User: The surface this nanobody covers is mostly helical, with neighbouring loops and a stretch of strand, on a bacterial winged helix DNA-binding domain-containing protein.

Target: MGTGAVVSHPRHRLDARIHTPVRFSLMAALAATGEAEFKVLRETLEVSESLLSQHVRVLDEAGYVHVRKGYVGKRPRTWLSLTRAGTDAFEEHCEALRVISTTPVGALNEPASEPQGPVPASCDSA

Starting nanobody: EVQLVESGGGVVQPGRSLRLSCAASGFTISDYPMHWVRQAPGKGLEWIGNIWARGNTDYNPSLKSLVTISRDDSTNTLYLQMNSLRAEDTAIYYCARRASSLFSDDDNPFAHLSWGKGTLVTVSS

Predicted complex (target, then binder):
């Protein structure tokens, strides 16, 4: 019989729009670089143009990326960057991953223990 | 097929409250940021606010004290609660979902939304 708030498992804080290998890597790359050209991202992430477009569309529709169109000479170019909402969502997603990865079975409803030394780096390596 | 159908508009007296609904089909409403936008007669589009996939909200600062956006994930429905209505709140109210700007050359921020047909609210003294 519950007598207080039930602490939800931290996996429920993971963002499905971020939590795929390609989209996580895409957001991490943008967080690290600031702005990057679509072509460079495609090459860096080792995906086809059509697959990258599908993933960018998901993030764009979530409001996490900003798409800037322009030209280099007469050739159209596309650049991507994180929106503030995207930056915040990525950081929150990384924090959820950190908690999941460092929480022993059965410890979720206990008060936090004092950390033992520096906390390992989370997924802010971008 | 993405479809958005607004309802709940009509004629209402100043000072009253009104709740608008937006029934979504073709997608799960909690997977996308959802927006309310309005257009008063002879005026441009005015953003009211949005609810993010996670459920947090952002509002146009000029309307923040008068409106509340919510959703019901079980019925796939978005709501706009409006309080203390005034004659200047007379407008067509639209719900919208963000569409990708990747394939569009249009810089208009409203061009990157998928829209419903709107519901008319008339505040008549």

What does that surface offer a binder?

Model: One target helix presents Ser53, Val56, Arg57, the acidic pair Asp60 and Glu61, and Ala62. Around it lie Arg17, Gly63 and Tyr64 in loops, Lys69 on a strand, and the helical residues Ala85, Ala89 and Glu92. Numbering is sequential along each chain, with no antibody scheme. All structures and binding effects here are computed predictions, and none is measured.

User: What does Trp52→Thr do in the binder's CDR2?

Model: Trp52 rests against the target's Ala85. The mutant ranks lower than the starting design, which remains the incumbent, the best so far. It has no reliable pose, but threonine is probably too short to cover the surface that the indole ring reaches.

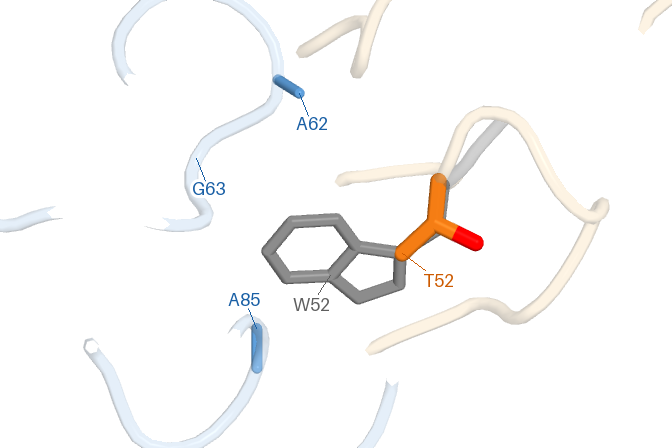
Trp52→Thr is overlaid on the earlier pose, with the old side chain gray, the new one orange, and target Ala62, Gly63 and Ala85 blue. Only one of the repeated predictions is pictured each time, with dashes for its possible hydrogen bonds; the discussion ignores those that don't recur across predictions.

User: And Arg98→Glu in CDR3?

Model: Arg98 forms a salt bridge with target Asp60, hydrogen-bonds to its backbone and lies against Glu61. The predicted effect is negative. The mutant's placement is uncertain, though reversing the charge presumably turns attraction to the acidic pair into repulsion.

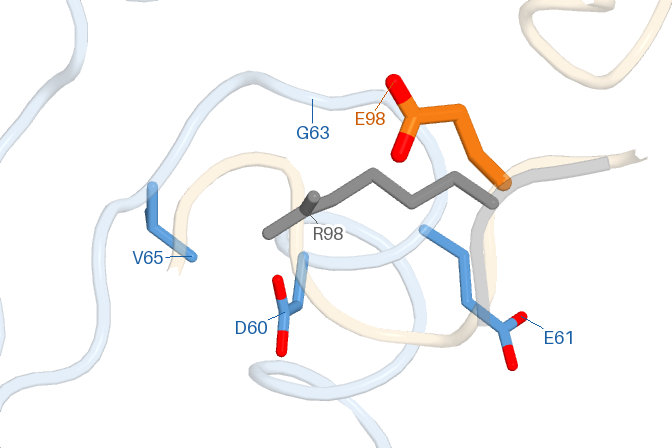
Arg98→Glu is overlaid on the earlier pose beside target Asp60 and Glu61.

User: How about Ser101→Asp?

Model: Ser101, also in CDR3, hydrogen-bonds to target Asp60 through both backbone and side chain. This mutant comes out behind in the prediction, without a dependable pose. Aspartate cannot replace the hydroxyl as a hydrogen-bond donor, and its charge likely repels Asp60.

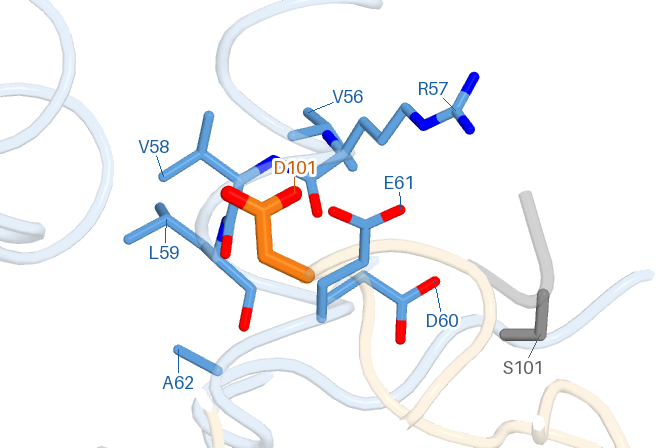
Ser101→Asp is placed on the earlier pose near target Val56, Arg57 and Asp60.

User: What happens with Pro33→Tyr in CDR1?

Model: Pro33 touches the target's Ala62. Tyrosine ranks lower, and its contacts cannot be assigned with confidence. The large ring may fit poorly where the target helix ends.

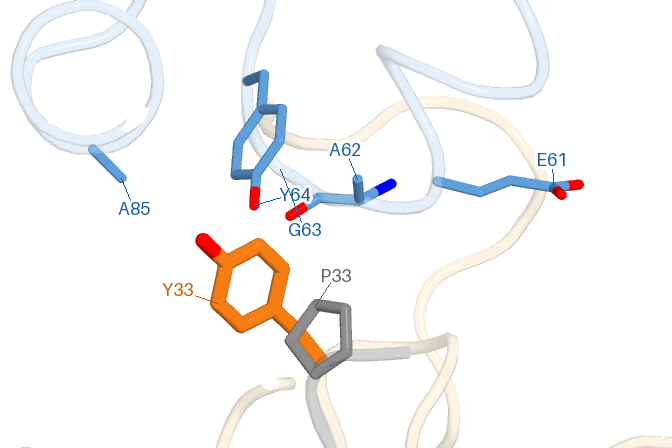
Pro33→Tyr is overlaid on the earlier pose near target Glu61, Ala62 and Gly63.

User: What about Ala99→Val?

Model: Ala99 in CDR3 only grazes target Glu61. The mutant comes out ahead in the prediction and becomes the incumbent. Valine still only grazes Glu61, but binder Trp52 now also meets target Gly63, and binder Arg54 meets target Ala89. Its own contacts do not explain the gain; the branched side chain may steady CDR3 and shift how the nanobody sits.

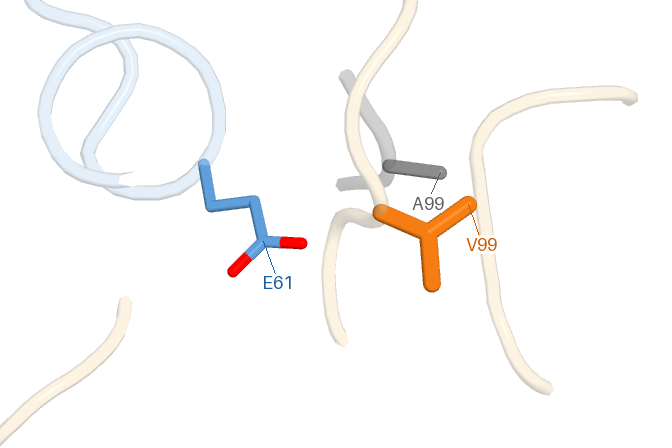
Ala99→Val is shown beside target Glu61.

User: With Val99 carried forward, what does Ser100→Asp do?

Model: The binder's Ser100 lies against target Arg57 and Glu61 and hydrogen-bonds to Asp60. The predicted effect is strongly negative. No trustworthy pose emerges, but a carboxylate beside two acids probably costs more than nearby Arg57 can repay.

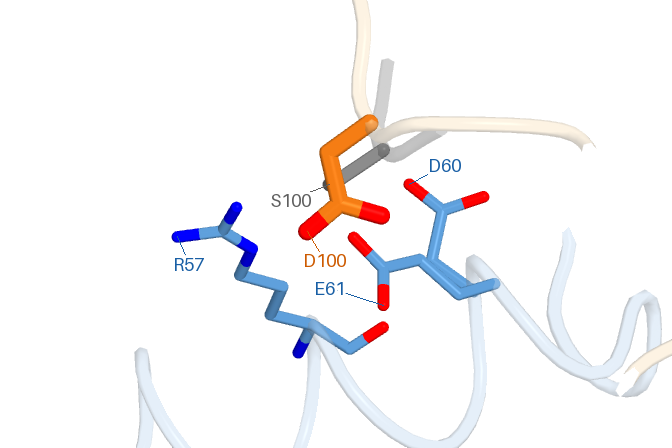
Ser100→Asp is placed on the earlier pose among target Arg57, Asp60 and Glu61.

User: How does Tyr32→Leu fare?

Model: Tyr32 in CDR1 leans on target Glu61. The mutant ranks about level with the incumbent, so tyrosine stays. Leucine only brushes Glu61, which suggests that close aromatic contact is dispensable if another bulky, nonpolar group fills the space.

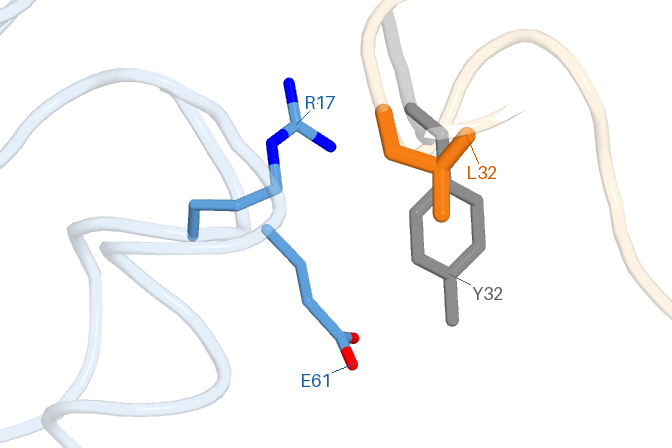
Tyr32→Leu appears with target Arg17 and Glu61.

User: And Ser100→Gly?

Model: This removes the serine side chain that sits by target Arg57 and Glu61 and bonds to Asp60. Glycine comes out far behind in the prediction, with its placement unresolved. Losing the hydroxyl and loosening the loop could both contribute.

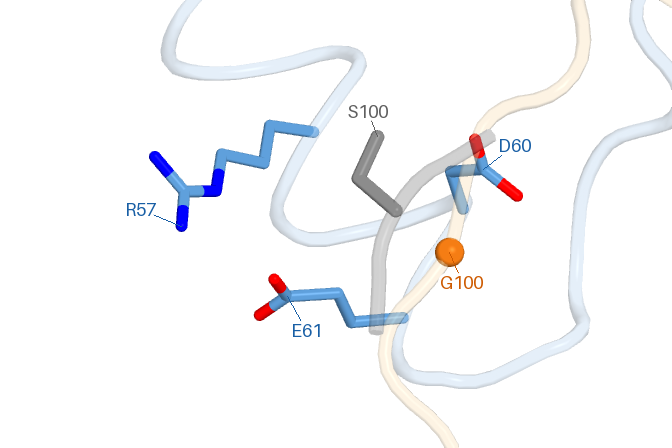
Ser100→Gly is overlaid on the earlier pose with target Arg57, Asp60 and Glu61.

User: What does Arg98→Ser do?

Model: Arg98 still pairs with target Asp60 and touches Glu61. The mutant ranks far lower and has no reliable pose. Serine adds no negative charge, so simply losing arginine's reach and positive charge appears costly.

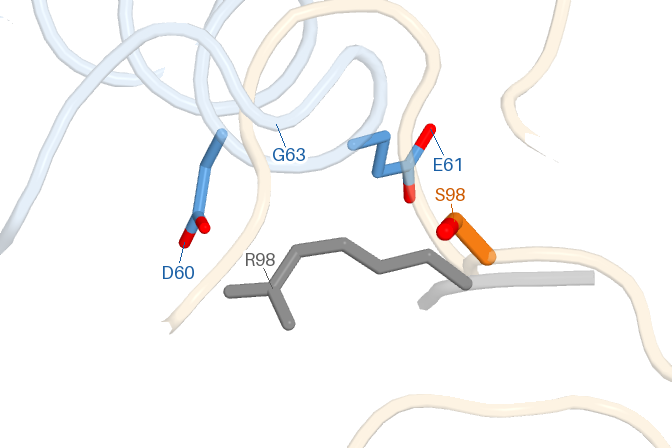
Arg98→Ser is placed on the earlier pose near target Asp60, Glu61 and Gly63.

User: How about Ser100→Tyr?

Model: Here a phenol replaces the serine that bonds to target Asp60 between Arg57 and Glu61. The predicted effect is negative, and the new contacts are uncertain. Tyrosine keeps a hydroxyl, but probably holds it too far from the backbone to make the same bond.

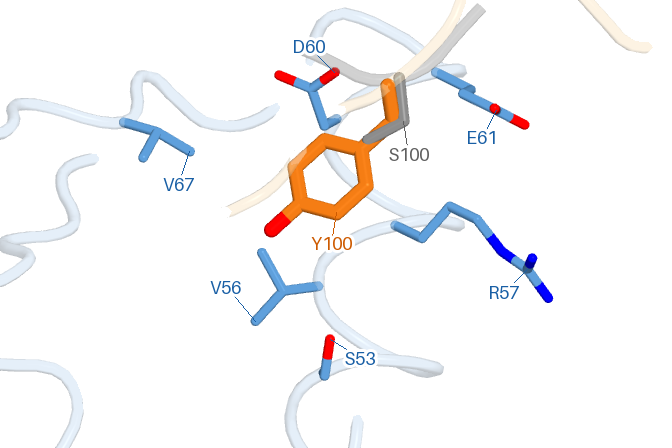
Ser100→Tyr is shown with target Val56, Arg57, Asp60 and Glu61.

User: What about Tyr32→Gln?

Model: The incumbent's Tyr32 ring rests on target Glu61. Glutamine comes out far behind in the prediction, without a settled pose. Since leucine is tolerated, this position seems to need nonpolar bulk, perhaps to support the binder's own loops.

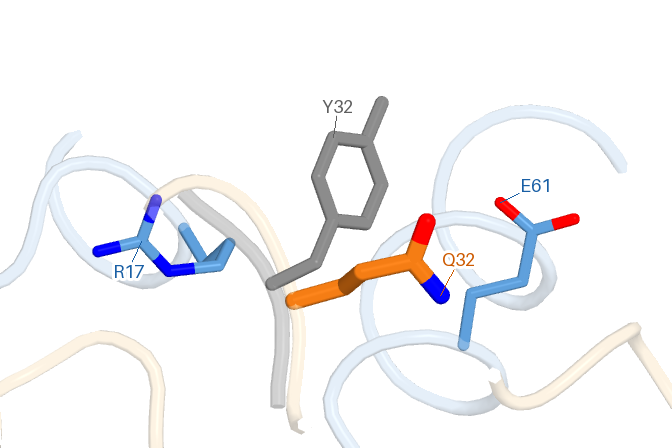
Tyr32→Gln is drawn beside target Arg17 and Glu61.

User: What happens with Pro33→Leu?

Model: In the incumbent, Pro33 touches target Glu61 and Ala62. The mutant ranks far higher and takes over as incumbent. Leu33 lies against target Gly63 and makes a backbone-to-backbone hydrogen bond with Glu61. Elsewhere, binder Phe103 gains contact with target Ser53, while binder Arg98 loses its bond to the backbone of target Asp60, and binder Leu102 loses its backbone bond to that residue. Proline has no amide hydrogen, so replacing it plausibly enables the bond to Glu61. Tyrosine has that hydrogen too, so leucine's shape probably matters as well.

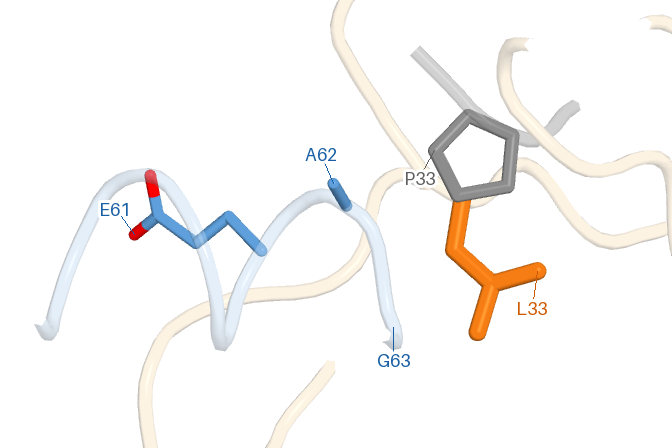
Pro33→Leu appears with target Glu61, Ala62 and Gly63.

User: From the design with Leu33 and Val99, what does Leu33→Asp do?

Model: Leu33 covers target Gly63 and bonds to the Glu61 backbone. The predicted effect is large and negative. The pose is uncertain, but aspartate likely replaces a nonpolar contact with a poorly hydrated charge near the acidic pair.

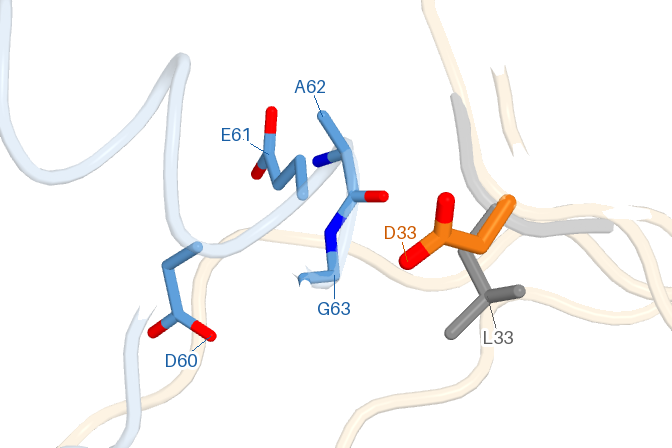
Leu33→Asp is overlaid on the earlier pose near target Asp60, Glu61 and Gly63.

User: And Leu33→Ile?

Model: An isomer replaces the leucine that meets target Glu61 and Gly63. It ranks lower. Isoleucine keeps both interactions and adds target Ala62, while binder Ala53 and Arg54 gain contact with target Ala62 and Tyr64, respectively. These contacts do not explain the drop; branching close to the backbone may suit this loop less well.

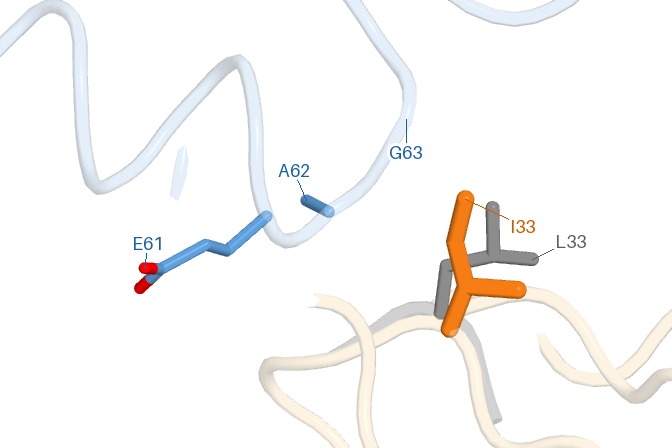
Leu33→Ile is shown against target Glu61, Ala62 and Gly63.

User: How does Leu102→Tyr fare?

Model: Leu102 in CDR3 nestles against target Phe38, Ser53 and Val56, and its backbone bonds to Lys69. The mutant comes out far behind in the prediction. Tyrosine keeps those contacts, reaches target Val67 and Thr78, and hydrogen-bonds to Ser53. Binder Arg54 also meets target Asp15, but binder Ser100 loses a backbone bond to target Glu61. Fitting the larger ring may displace CDR3, a cost that extra contacts need not offset.

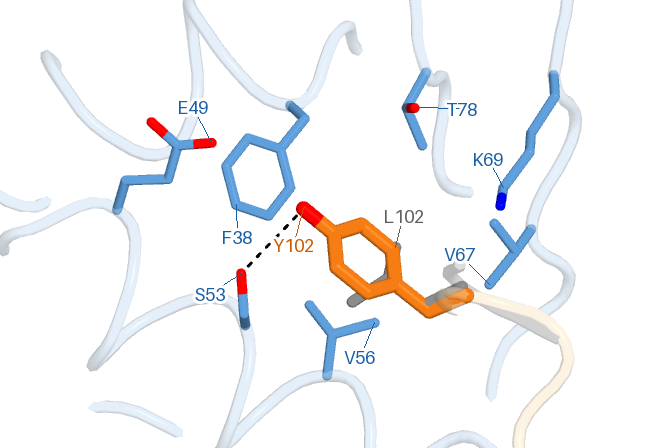
Leu102→Tyr is drawn among target Phe38, Ser53, Val56, Val67, Lys69 and Thr78.

User: What about Arg98→His?

Model: Arg98 now lies along target Asp60 and Glu61, keeping its salt bridge to Asp60. Histidine ranks far lower, with no dependable placement. Being shorter and mostly uncharged, it probably cannot sustain that bridge.

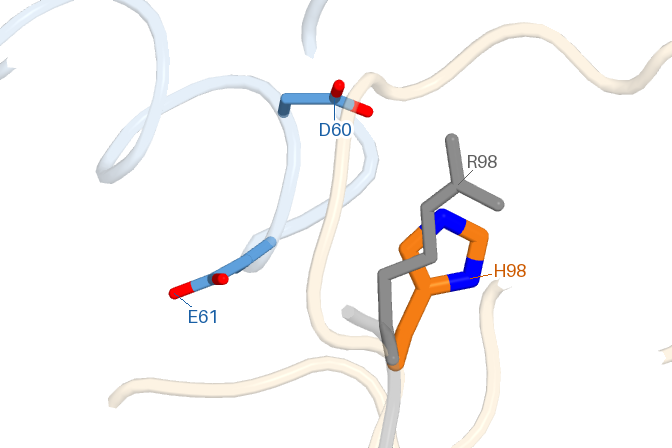
Arg98→His is placed on the earlier pose beside target Asp60 and Glu61.

User: What does Ala53→Pro do in CDR2?

Model: The binder's Ala53 makes only glancing contact with target Arg17 and Tyr64. The predicted effect is positive, making this mutant the incumbent. Proline sits against both residues and target Ala62. Its compact ring likely fills a shallow hollow and may also stiffen the loop.

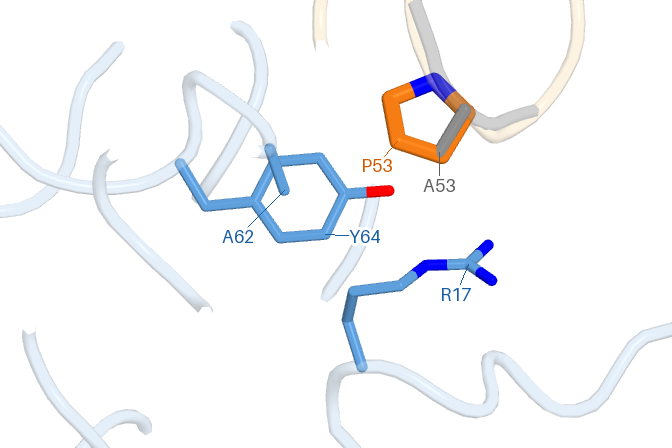
Ala53→Pro appears with target Arg17, Ala62 and Tyr64.

User: And Pro53→Ile?

Model: Pro53 contacts target Arg17, Ala62 and Tyr64. The mutant comes out far behind in the prediction. Isoleucine retains Arg17 and Tyr64 but loses Ala62, suggesting that proline's shape or backbone constraint matters more than nonpolar bulk.

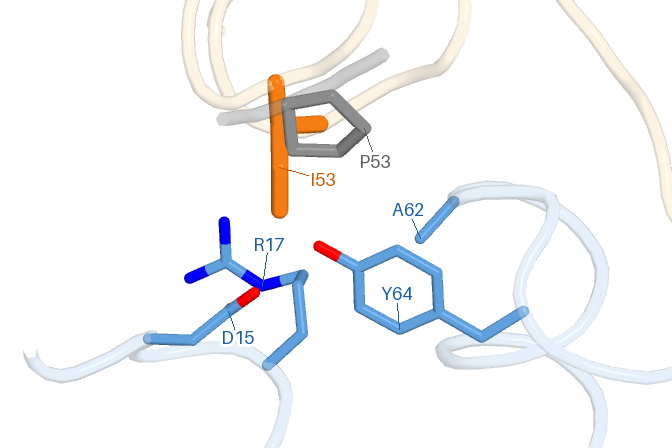
Pro53→Ile is shown near target Asp15, Arg17, Ala62 and Tyr64.

User: Which design ranks highest overall?

Model: The one carrying Pro33→Leu + Ala53→Pro + Ala99→Val. It ranks far higher than the start, and its interface is predicted with confidence.

Its sequence: EVQLVESGGGVVQPGRSLRLSCAASGFTISDYLMHWVRQAPGKGLEWIGNIWPRGNTDYNPSLKSLVTISRDDSTNTLYLQMNSLRAEDTAIYYCARRVSSLFSDDDNPFAHLSWGKGTLVTVSS

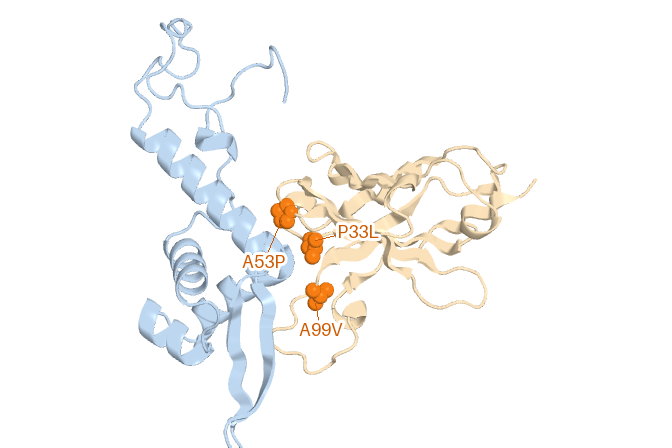
The whole final complex shows the target in pale blue, the binder in pale orange, and the side chains that differ from the start as orange spheres.

User: What does this target want from a binder?

Model: The predictions favor an interface centred on the target's Asp60 and Glu61. In the binder's CDR3, that means a long, positive arginine at 98 and small hydrogen-bonding serines at 100 and 101. Valine at 99 seems to help indirectly, and leucine is preferred to tyrosine at 102, beside target Ser53 and Val56.

In CDR1, they favor tyrosine or leucine at 32 and leucine at 33, whose backbone bonds to target Glu61. In CDR2, they favor a broad tryptophan at 52 over target Gly63 and Ala85, and a compact proline at 53 against target Arg17, Ala62 and Tyr64.

They disfavor acidic residues at binder positions 33, 98, 100 and 101, shorter replacements for Trp52 or Arg98, glutamine at 32 and glycine at 100. They also disfavor tyrosine at 33, 100 or 102 and isoleucine in place of Leu33 or Pro53, so a fitting shape appears to count for more than added bulk or extra contacts.